The target, a sensor histidine kinase from Actinomycetes: MRSLVDRFFLCPSSTETLERRVETLTRSREAAVDHSAAELRRLERDLHDGTQARLVAVSMSLGMAEELFEQDPDAARRTVSEARAATSAAIADLRSVVRGIHPPVLADRGLDGAIRALALDMAVPVEVVGTLAGRPPAPVESAVYFAVAECLANSAKHAAHSQSWVELGHDGAVLRVVVGDDGRGGADVDAGTGMRGVMRRLGAFDGTMSVSSPDGGPTIVTLEVPCRLSDSSSPRTTPSSAPA

The starting design, a 93-residue minibinder: ERRFKFAWDLLKRYFEMFKDRFPGFEDKLEELMKAKPKNPEEMKEVAEELVEFMIKSLEKKIEKADGDSGYKKESYRELMSVLRQYLELLRRQ

This is the structural model for those sequences.
Amino acid sequence: MRSLVDRFFLCPSSTETLERRVETLTRSREAAVDHSAAELRRLERDLHDGTQARLVAVSMSLGMAEELFEQDPDAARRTVSEARAATSAAIADLRSVVRGIHPPVLADRGLDGAIRALALDMAVPVEVVGTLAGRPPAPVESAVYFAVAECLANSAKHAAHSQSWVELGHDGAVLRVVVGDDGRGGADVDAGTGMRGVMRRLGAFDGTMSVSSPDGGPTIVTLEVPCRLSDSSSPRTTPSSAPA
Amino acid sequence: ERRFKFAWDLLKRYFEMFKDRFPGFEDKLEELMKAKPKNPEEMKEVAEELVEFMIKSLEKKIEKADGDSGYKKESYRELMSVLRQYLELLRRQ
Repeated sequence: MRSLVDRFFLCPSSTETLERRVETLTRSREAAVDHSAAELRRLERDLHDGTQARLVAVSMSLGMAEELFEQDPDAARRTVSEARAATSAAIADLRSVVRGIHPPVLADRGLDGAIRALALDMAVPVEVVGTLAGRPPAPVESAVYFAVAECLANSAKHAAHSQSWVELGHDGAVLRVVVGDDGRGGADVDAGTGMRGVMRRLGAFDGTMSVSSPDGGPTIVTLEVPCRLSDSSSPRTTPSSAPA
Repeated sequence: ERRFKFAWDLLKRYFEMFKDRFPGFEDKLEELMKAKPKNPEEMKEVAEELVEFMIKSLEKKIEKADGDSGYKKESYRELMSVLRQYLELLRRQ
């Protein structure tokens, strides 16, 4: 869904009431975006601090296990088993939290650079086509990045595919991202995947997701989010984390 | 001997991950490292003091954290549990 202003090509001379409704809706949307950005930055800081603490804890547990290995092998095994369980839980928590934060790679490289970095980590080749002439608002950027990551992860788990692709574009009003794979199709959006979370998060920004996944493939996910791109949306030009 | 040197090296390596996160922590570490402990008993004393400082700092962080900081609070609690186990290991030697 595009911005409410873009959807209402109404005659401005119709009523002053329509102009006031558009202004009110625009302000309400901007307030919701600003609140989401602040929440995401708080979550990002909590993730960074918490992840560092967990990594230290795991490293110390493994160090203790190395000390115990010769003297008390059963205690060493229990300590390693506990560290493995803690690592698995941390990875699950990290995946859950990452869906709600703005990763440092997004701050450094923007959406297209972050998606290209993500693509390099995939076991199956991922072609990334297109660039963006600027940056969407940070919370939109984060939501779209994680939507792409979820699509690529689903392809890796379910598609039995030989390649994926990501197409990026912005037509001046709508950010459009297409994620496809050449797999077997038949994707089930409702089968407890992260796709429900993606749809909910995009909906906060009037975004939409559509999926085409016929039997035999391909699977194609189209994400659309109404937003404007900023030419100088570096972290310094974001209205500060202070009360602006 | 070797156990204390291992503990010392491990603590130094991972303290770097936290030095910017806890006010006063970097200064405390620098102070203790300047003592240059030469034997296992001095290393043990410095390690114990540093571990206790970390635990107290984490307790303060948990008390000040909002209710919305569940992930961070749980992570700090897990680290404190491991630090207490580590402290116990140091004291049994």

The site is helical. Target Gly50, Ala53, Val56, Ala57, Met60 and Met64 form a largely nonpolar strip, bordered by the charged Asp46, Asp49, Arg54 and Glu67. The binder meets it with helices 1 and 4.

All structures here, and all verdicts on binding, are computed rather than measured. Each design mutates the working design, meaning the best binder so far, and is compared with it.

How does Y71L/E74K fare against the target compared with the starting design?

Prediction: It fares worse. On binder helix 4, Tyr71 lies against target Leu47, Gly50, Val97 and their neighbours and hydrogen-bonds to Thr51, while binder Glu74 only grazes target Arg54. The variant cannot be placed reliably. Leucine may fill the ring's space poorly, or lysine may repel the arginine.

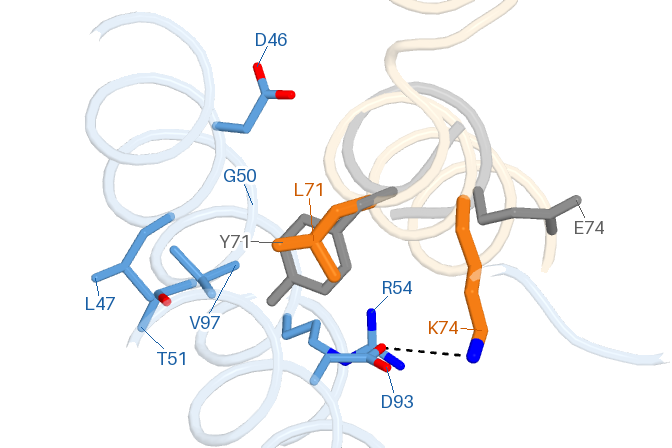
Y71L/E74K near target Leu47, Thr51, Arg54 and Val97, with old side chains gray, new ones orange and target residues blue. The close-ups each come from a single predicted structure, whose polar contacts are dashed; the text counts only contacts that most of the models share.

Does S75Y/Y76R make the binder stick better to the target?

Prediction: No, it makes binding far worse. Binder Ser75, on helix 4, hydrogen-bonds to target Arg54 and the backbone of Gly50, and binder Tyr76 rests on target Ala53. No dependable binding geometry emerges for the variant. Tyrosine is probably too large for the serine's place, though the loss of the ring at 76 may also matter.

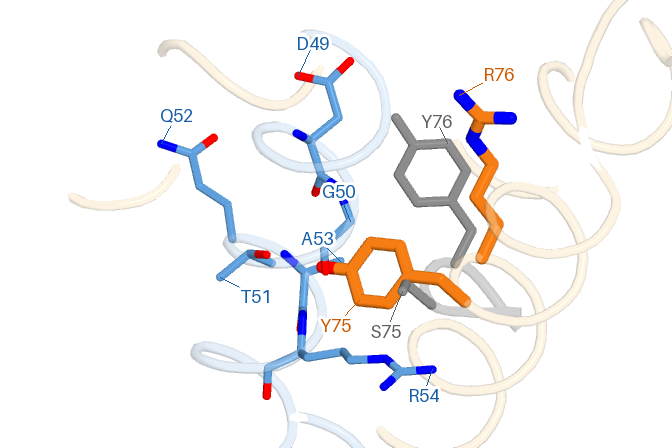
S75Y/Y76R beside target Gly50, Ala53 and Arg54.

Would L79N bind more weakly than the working design, or more strongly?

Prediction: Much more weakly, most likely. Binder Leu79, on helix 4, nestles among target Ala53, Val56 and Ala57. The new contacts are uncertain, but asparagine would presumably bury a polar amide among side chains that offer it no hydrogen bonds.

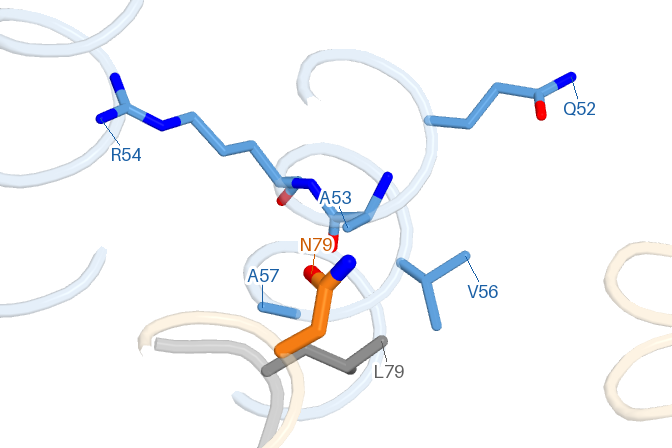
L79N with target Ala53, Val56 and Ala57.

Is the M17I/K72E version a better binder than the working design?

Prediction: No, they are on par, and neither mutation is kept. On helix 1, binder Met17 touches target Val56, whereas isoleucine touches target Gln52. On helix 4, binder Lys72 forms a salt bridge with target Asp46; glutamate instead puts like charge near Asp46 and Asp49. Binder Arg21 also loses its hydrogen bonds to target His48 and Gln52 and settles against Asp49. These contacts do not explain why the reversed charge is tolerated.

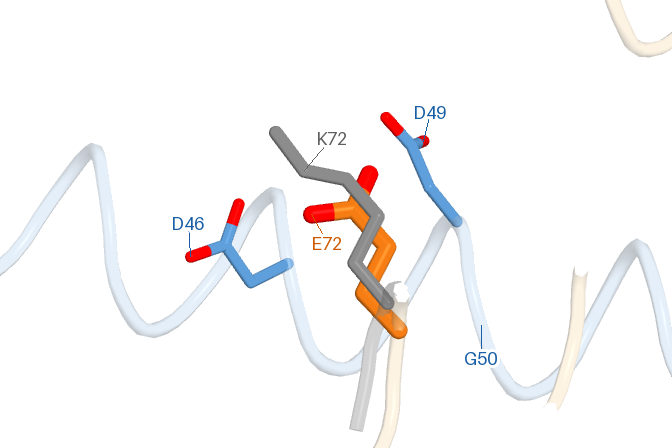
K72E beside target Asp46 and Asp49.

How does Y14H compare with the working design?

Prediction: It fares worse. Binder Tyr14, on helix 1, contacts target Val56 and hydrogen-bonds to Ser59. The variant's position on the target is unresolved, but the smaller, more polar histidine may cover this patch less well in this version of the binder.

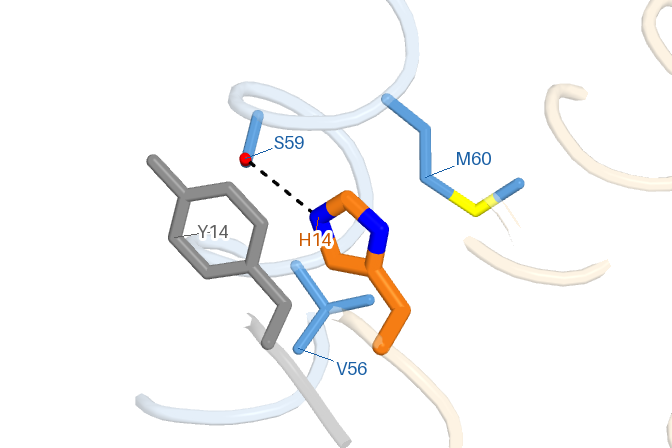
Y14H with target Val56, Ser59 and Met60.

Does R3W/Y86W improve the binder's hold on the target?

Prediction: No, binding becomes far worse. Binder Arg3, on helix 1, makes a salt bridge with target Glu67, and binder Tyr86, on helix 4, lies across target Met60 and Met64. Neither tryptophan can be located with confidence. Crowding at the methionines is plausible, but either mutation could be responsible.

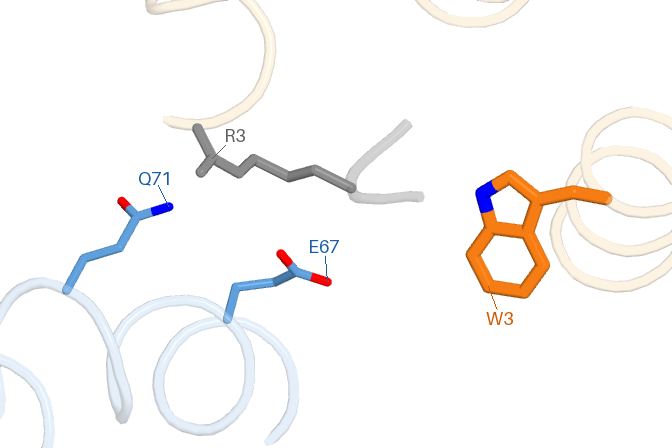
R3W near target Glu67 and Gln71.

Would R3F weaken binding or strengthen it?

Prediction: Strengthen it, most likely, so R3F enters the working design. Binder Phe3 still leans on target Glu67, without the salt bridge. Elsewhere, binder Phe18 leaves target Ala53, and binder Glu78 loses its salt bridge to target Arg54. The ring may suit the nonpolar stem of Glu67, but the contacts alone do not account for the gain.

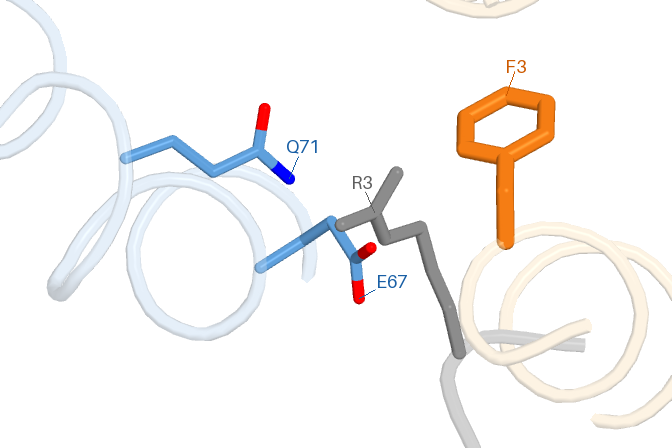
R3F near target Glu67 and Gln71.

Is S75H/V82T a better binder than the working design?

Prediction: No, it is a much poorer one, with no trustworthy placement on the target. Histidine probably cannot fit where binder Ser75 bonds to target Gly50 and Arg54. Further along helix 4, threonine adds a hydroxyl where binder Val82 meets the methyl group of target Ala57, a possible second cost.

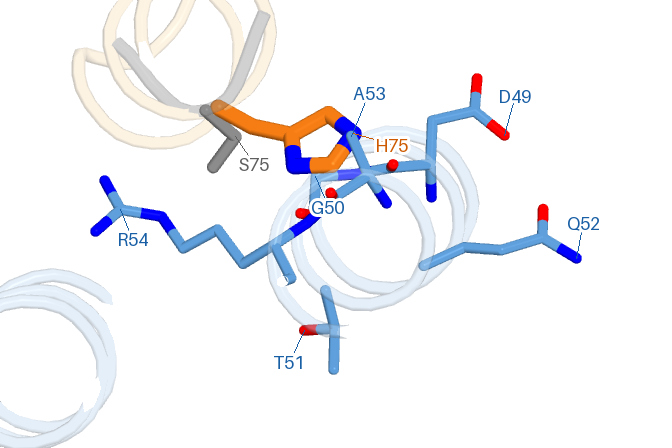
S75H beside target Gly50, Ala53 and Arg54.

How does R13L/L79Y fare against the target?

Prediction: It fares far worse than the working design. Binder Arg13, on helix 1, only brushes target Ser59, and leucine there finds no lasting contact. Binder Tyr79 keeps the leucine's contacts with target Val56 and Ala57 but loses Ala53, while binder Phe18 picks up target Gln52 and Ala53. A poor fit for the large, polar-tipped ring at 79 seems the likelier cause, though it is not tested alone.

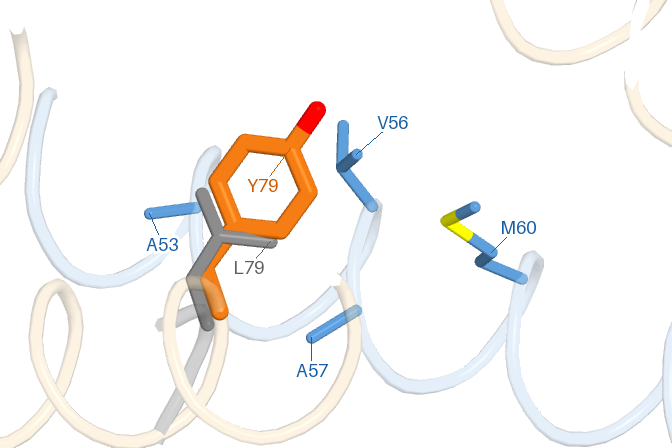
L79Y with target Ala53, Val56, Ala57 and Met60.

Does S69R/Y71R help the binder stick?

Prediction: No, it makes binding much worse. Binder Ser69, in a loop, touches target Asp46, and binder Tyr71 sits against target Leu47, Leu94 and Val97. Where the arginines end up is unclear. Despite the acidic residues nearby, a flexible, charged side chain is probably a poor substitute for a ring on that greasy patch.

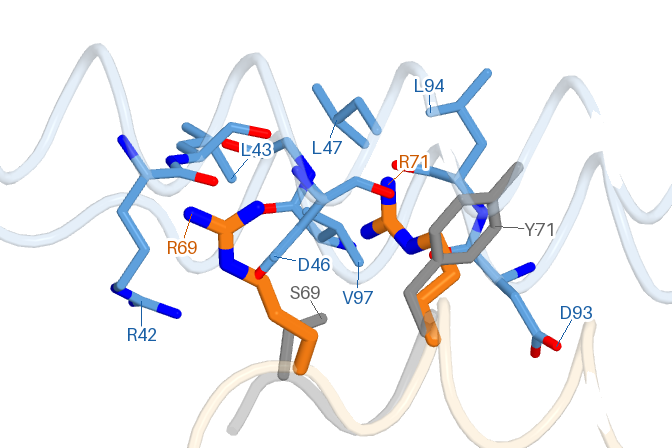
S69R/Y71R near target Asp46, Leu47, Asp93, Leu94 and Val97.

Would S75D/L79I bind more weakly or more strongly than the working design?

Prediction: Far more weakly, most likely, and no clear bound arrangement is found. Aspartate at binder position 75 might pair with target Arg54, but it cannot donate a hydrogen bond as serine can. Isoleucine keeps binder position 79 nonpolar, yet branches closer to the backbone and may fit target Ala53, Val56 and Ala57 less well. The two effects cannot be separated.

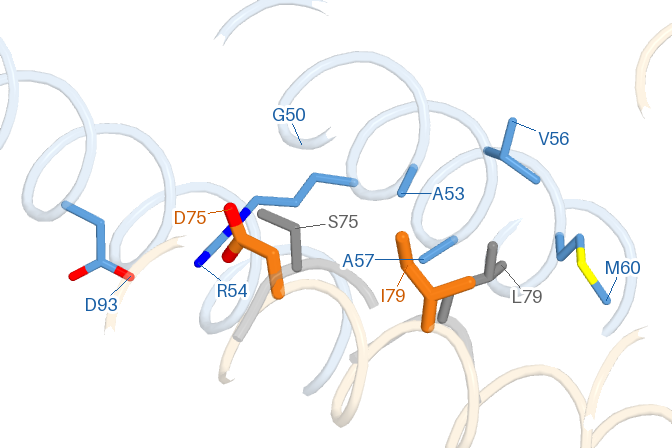
S75D/L79I with target Gly50, Ala53, Arg54, Val56 and Ala57.

Is the R21V/Q85K version a better binder than the working design?

Prediction: Yes, it is the better binder, and both mutations are carried forward. On helix 1, binder Arg21 hydrogen-bonds to target His48 and pairs with Asp49; valine gives these up and rests on target Gln52. On helix 4, binder Gln85 touches target Met64, whereas lysine forms a salt bridge with target Glu82. Binder Phe18 also gains target Met60, and binder Tyr14 loses target Val56. The new charge pair, the altered packing or both could supply the gain.

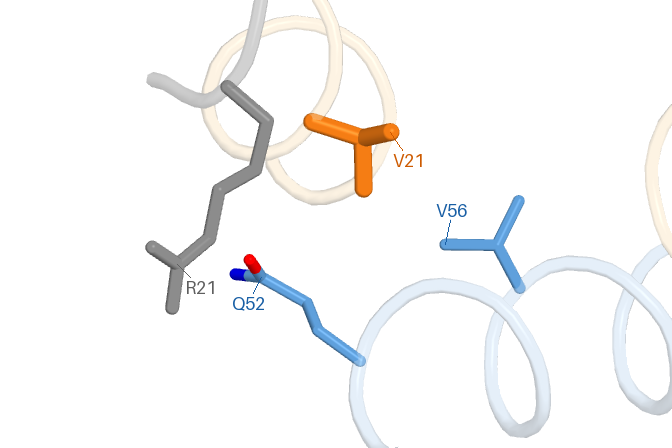
R21V beside target Gln52 and Val56.

How does Y14H/Y71F fare compared with the working design?

Prediction: It fares better, and both mutations are kept. Binder His14 hydrogen-bonds to target Ser59, whose backbone the tyrosine bonded to, and adds contact with Met60. Binder Phe71 loses the hydrogen bond to target Thr51 but keeps the same packing partners, suggesting that the ring matters more than its hydroxyl. Binder Leu89 loses touch with target Leu68. Since Y14H alone is unfavorable earlier, either Y71F outweighs it or histidine suits the changed binder better.

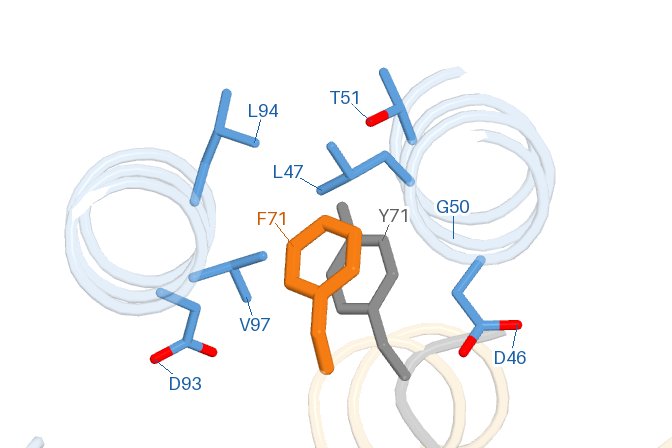
Y71F among target Leu47, Thr51, Leu94 and Val97.

Does R2Y/F6V make the binder stick better?

Prediction: No, binding stays roughly where it was, and the working design stands. On helix 1, binder Arg2 pairs with target Glu67, while tyrosine finds no stable partner. Binder Phe6 covers target Gly63 and Glu67, but valine reaches only Glu67, which binder Phe3 no longer touches. These losses seem to cost little, for reasons the contacts do not reveal.

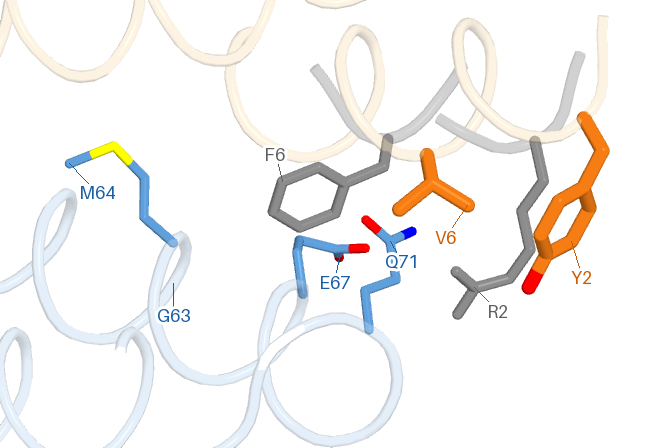
R2Y/F6V near target Gly63, Met64 and Glu67.

Would L10Y/H14E give weaker or stronger binding than the working design?

Prediction: Weaker, most likely, so it is set aside. Binder Leu10, on helix 1, lies against target Gly63 and Met64; tyrosine shifts to target Met60 and Ser59, hydrogen-bonding to the serine. Binder Glu14 loses the histidine's hold on those same residues, while binder Phe3 gains target Met64. The new tyrosine contacts apparently fail to make up for what both positions surrender.

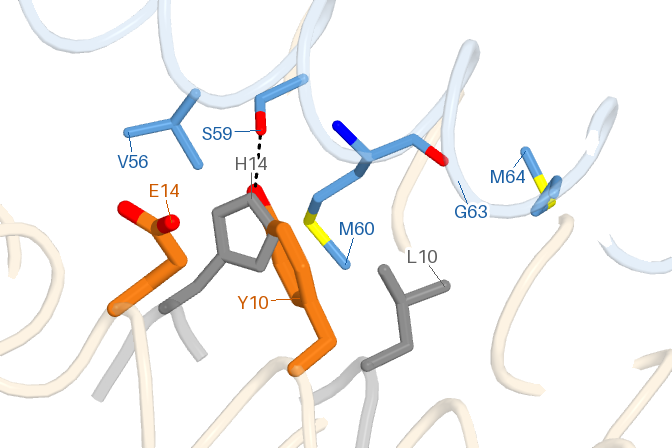
L10Y/H14E with target Ser59, Met60, Gly63 and Met64.

The best design overall, predicted to bind far better than the start, carries R3F/Y14H/R21V/Y71F/Q85K: ERFFKFAWDLLKRHFEMFKDVFPGFEDKLEELMKAKPKNPEEMKEVAEELVEFMIKSLEKKIEKADGDSGFKKESYRELMSVLRKYLELLRRQ

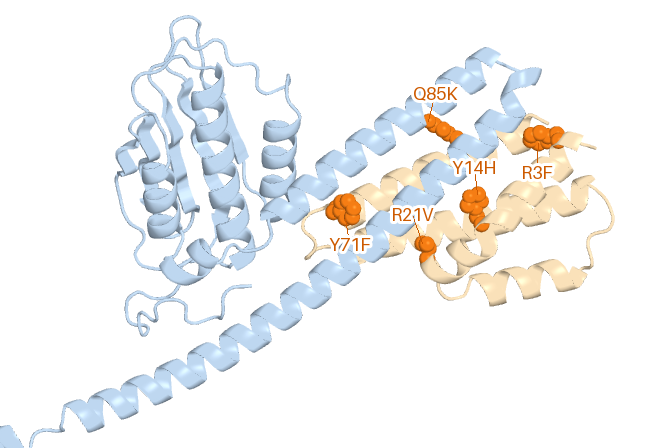
The final complex, with the target pale blue, the binder pale orange and side chains that differ from the start as orange spheres.

For this target, the predictions favor a closely fitted helix 4. That means an aromatic ring at binder position 71 against target Leu47, Leu94 and Val97, a small serine at binder position 75 bonding to target Gly50 and Arg54, and leucine at binder position 79 over target Ala53, Val56 and Ala57. Of these, only position 79 is tested alone. Binder Val82, Leu83 and Tyr86 continue the packing along target Ala57, Met60 and Met64.

Around this core, the predictions favor binder Phe3 over arginine, Val21 together with a Lys85 that reaches target Glu82, and a hydrogen-bonding ring at binder position 14 beside target Ser59, with histidine favored only in the design that also brings Phe71. They argue against designs with bulk or charge at binder position 75, polar or differently shaped side chains at 79, or no ring at 71.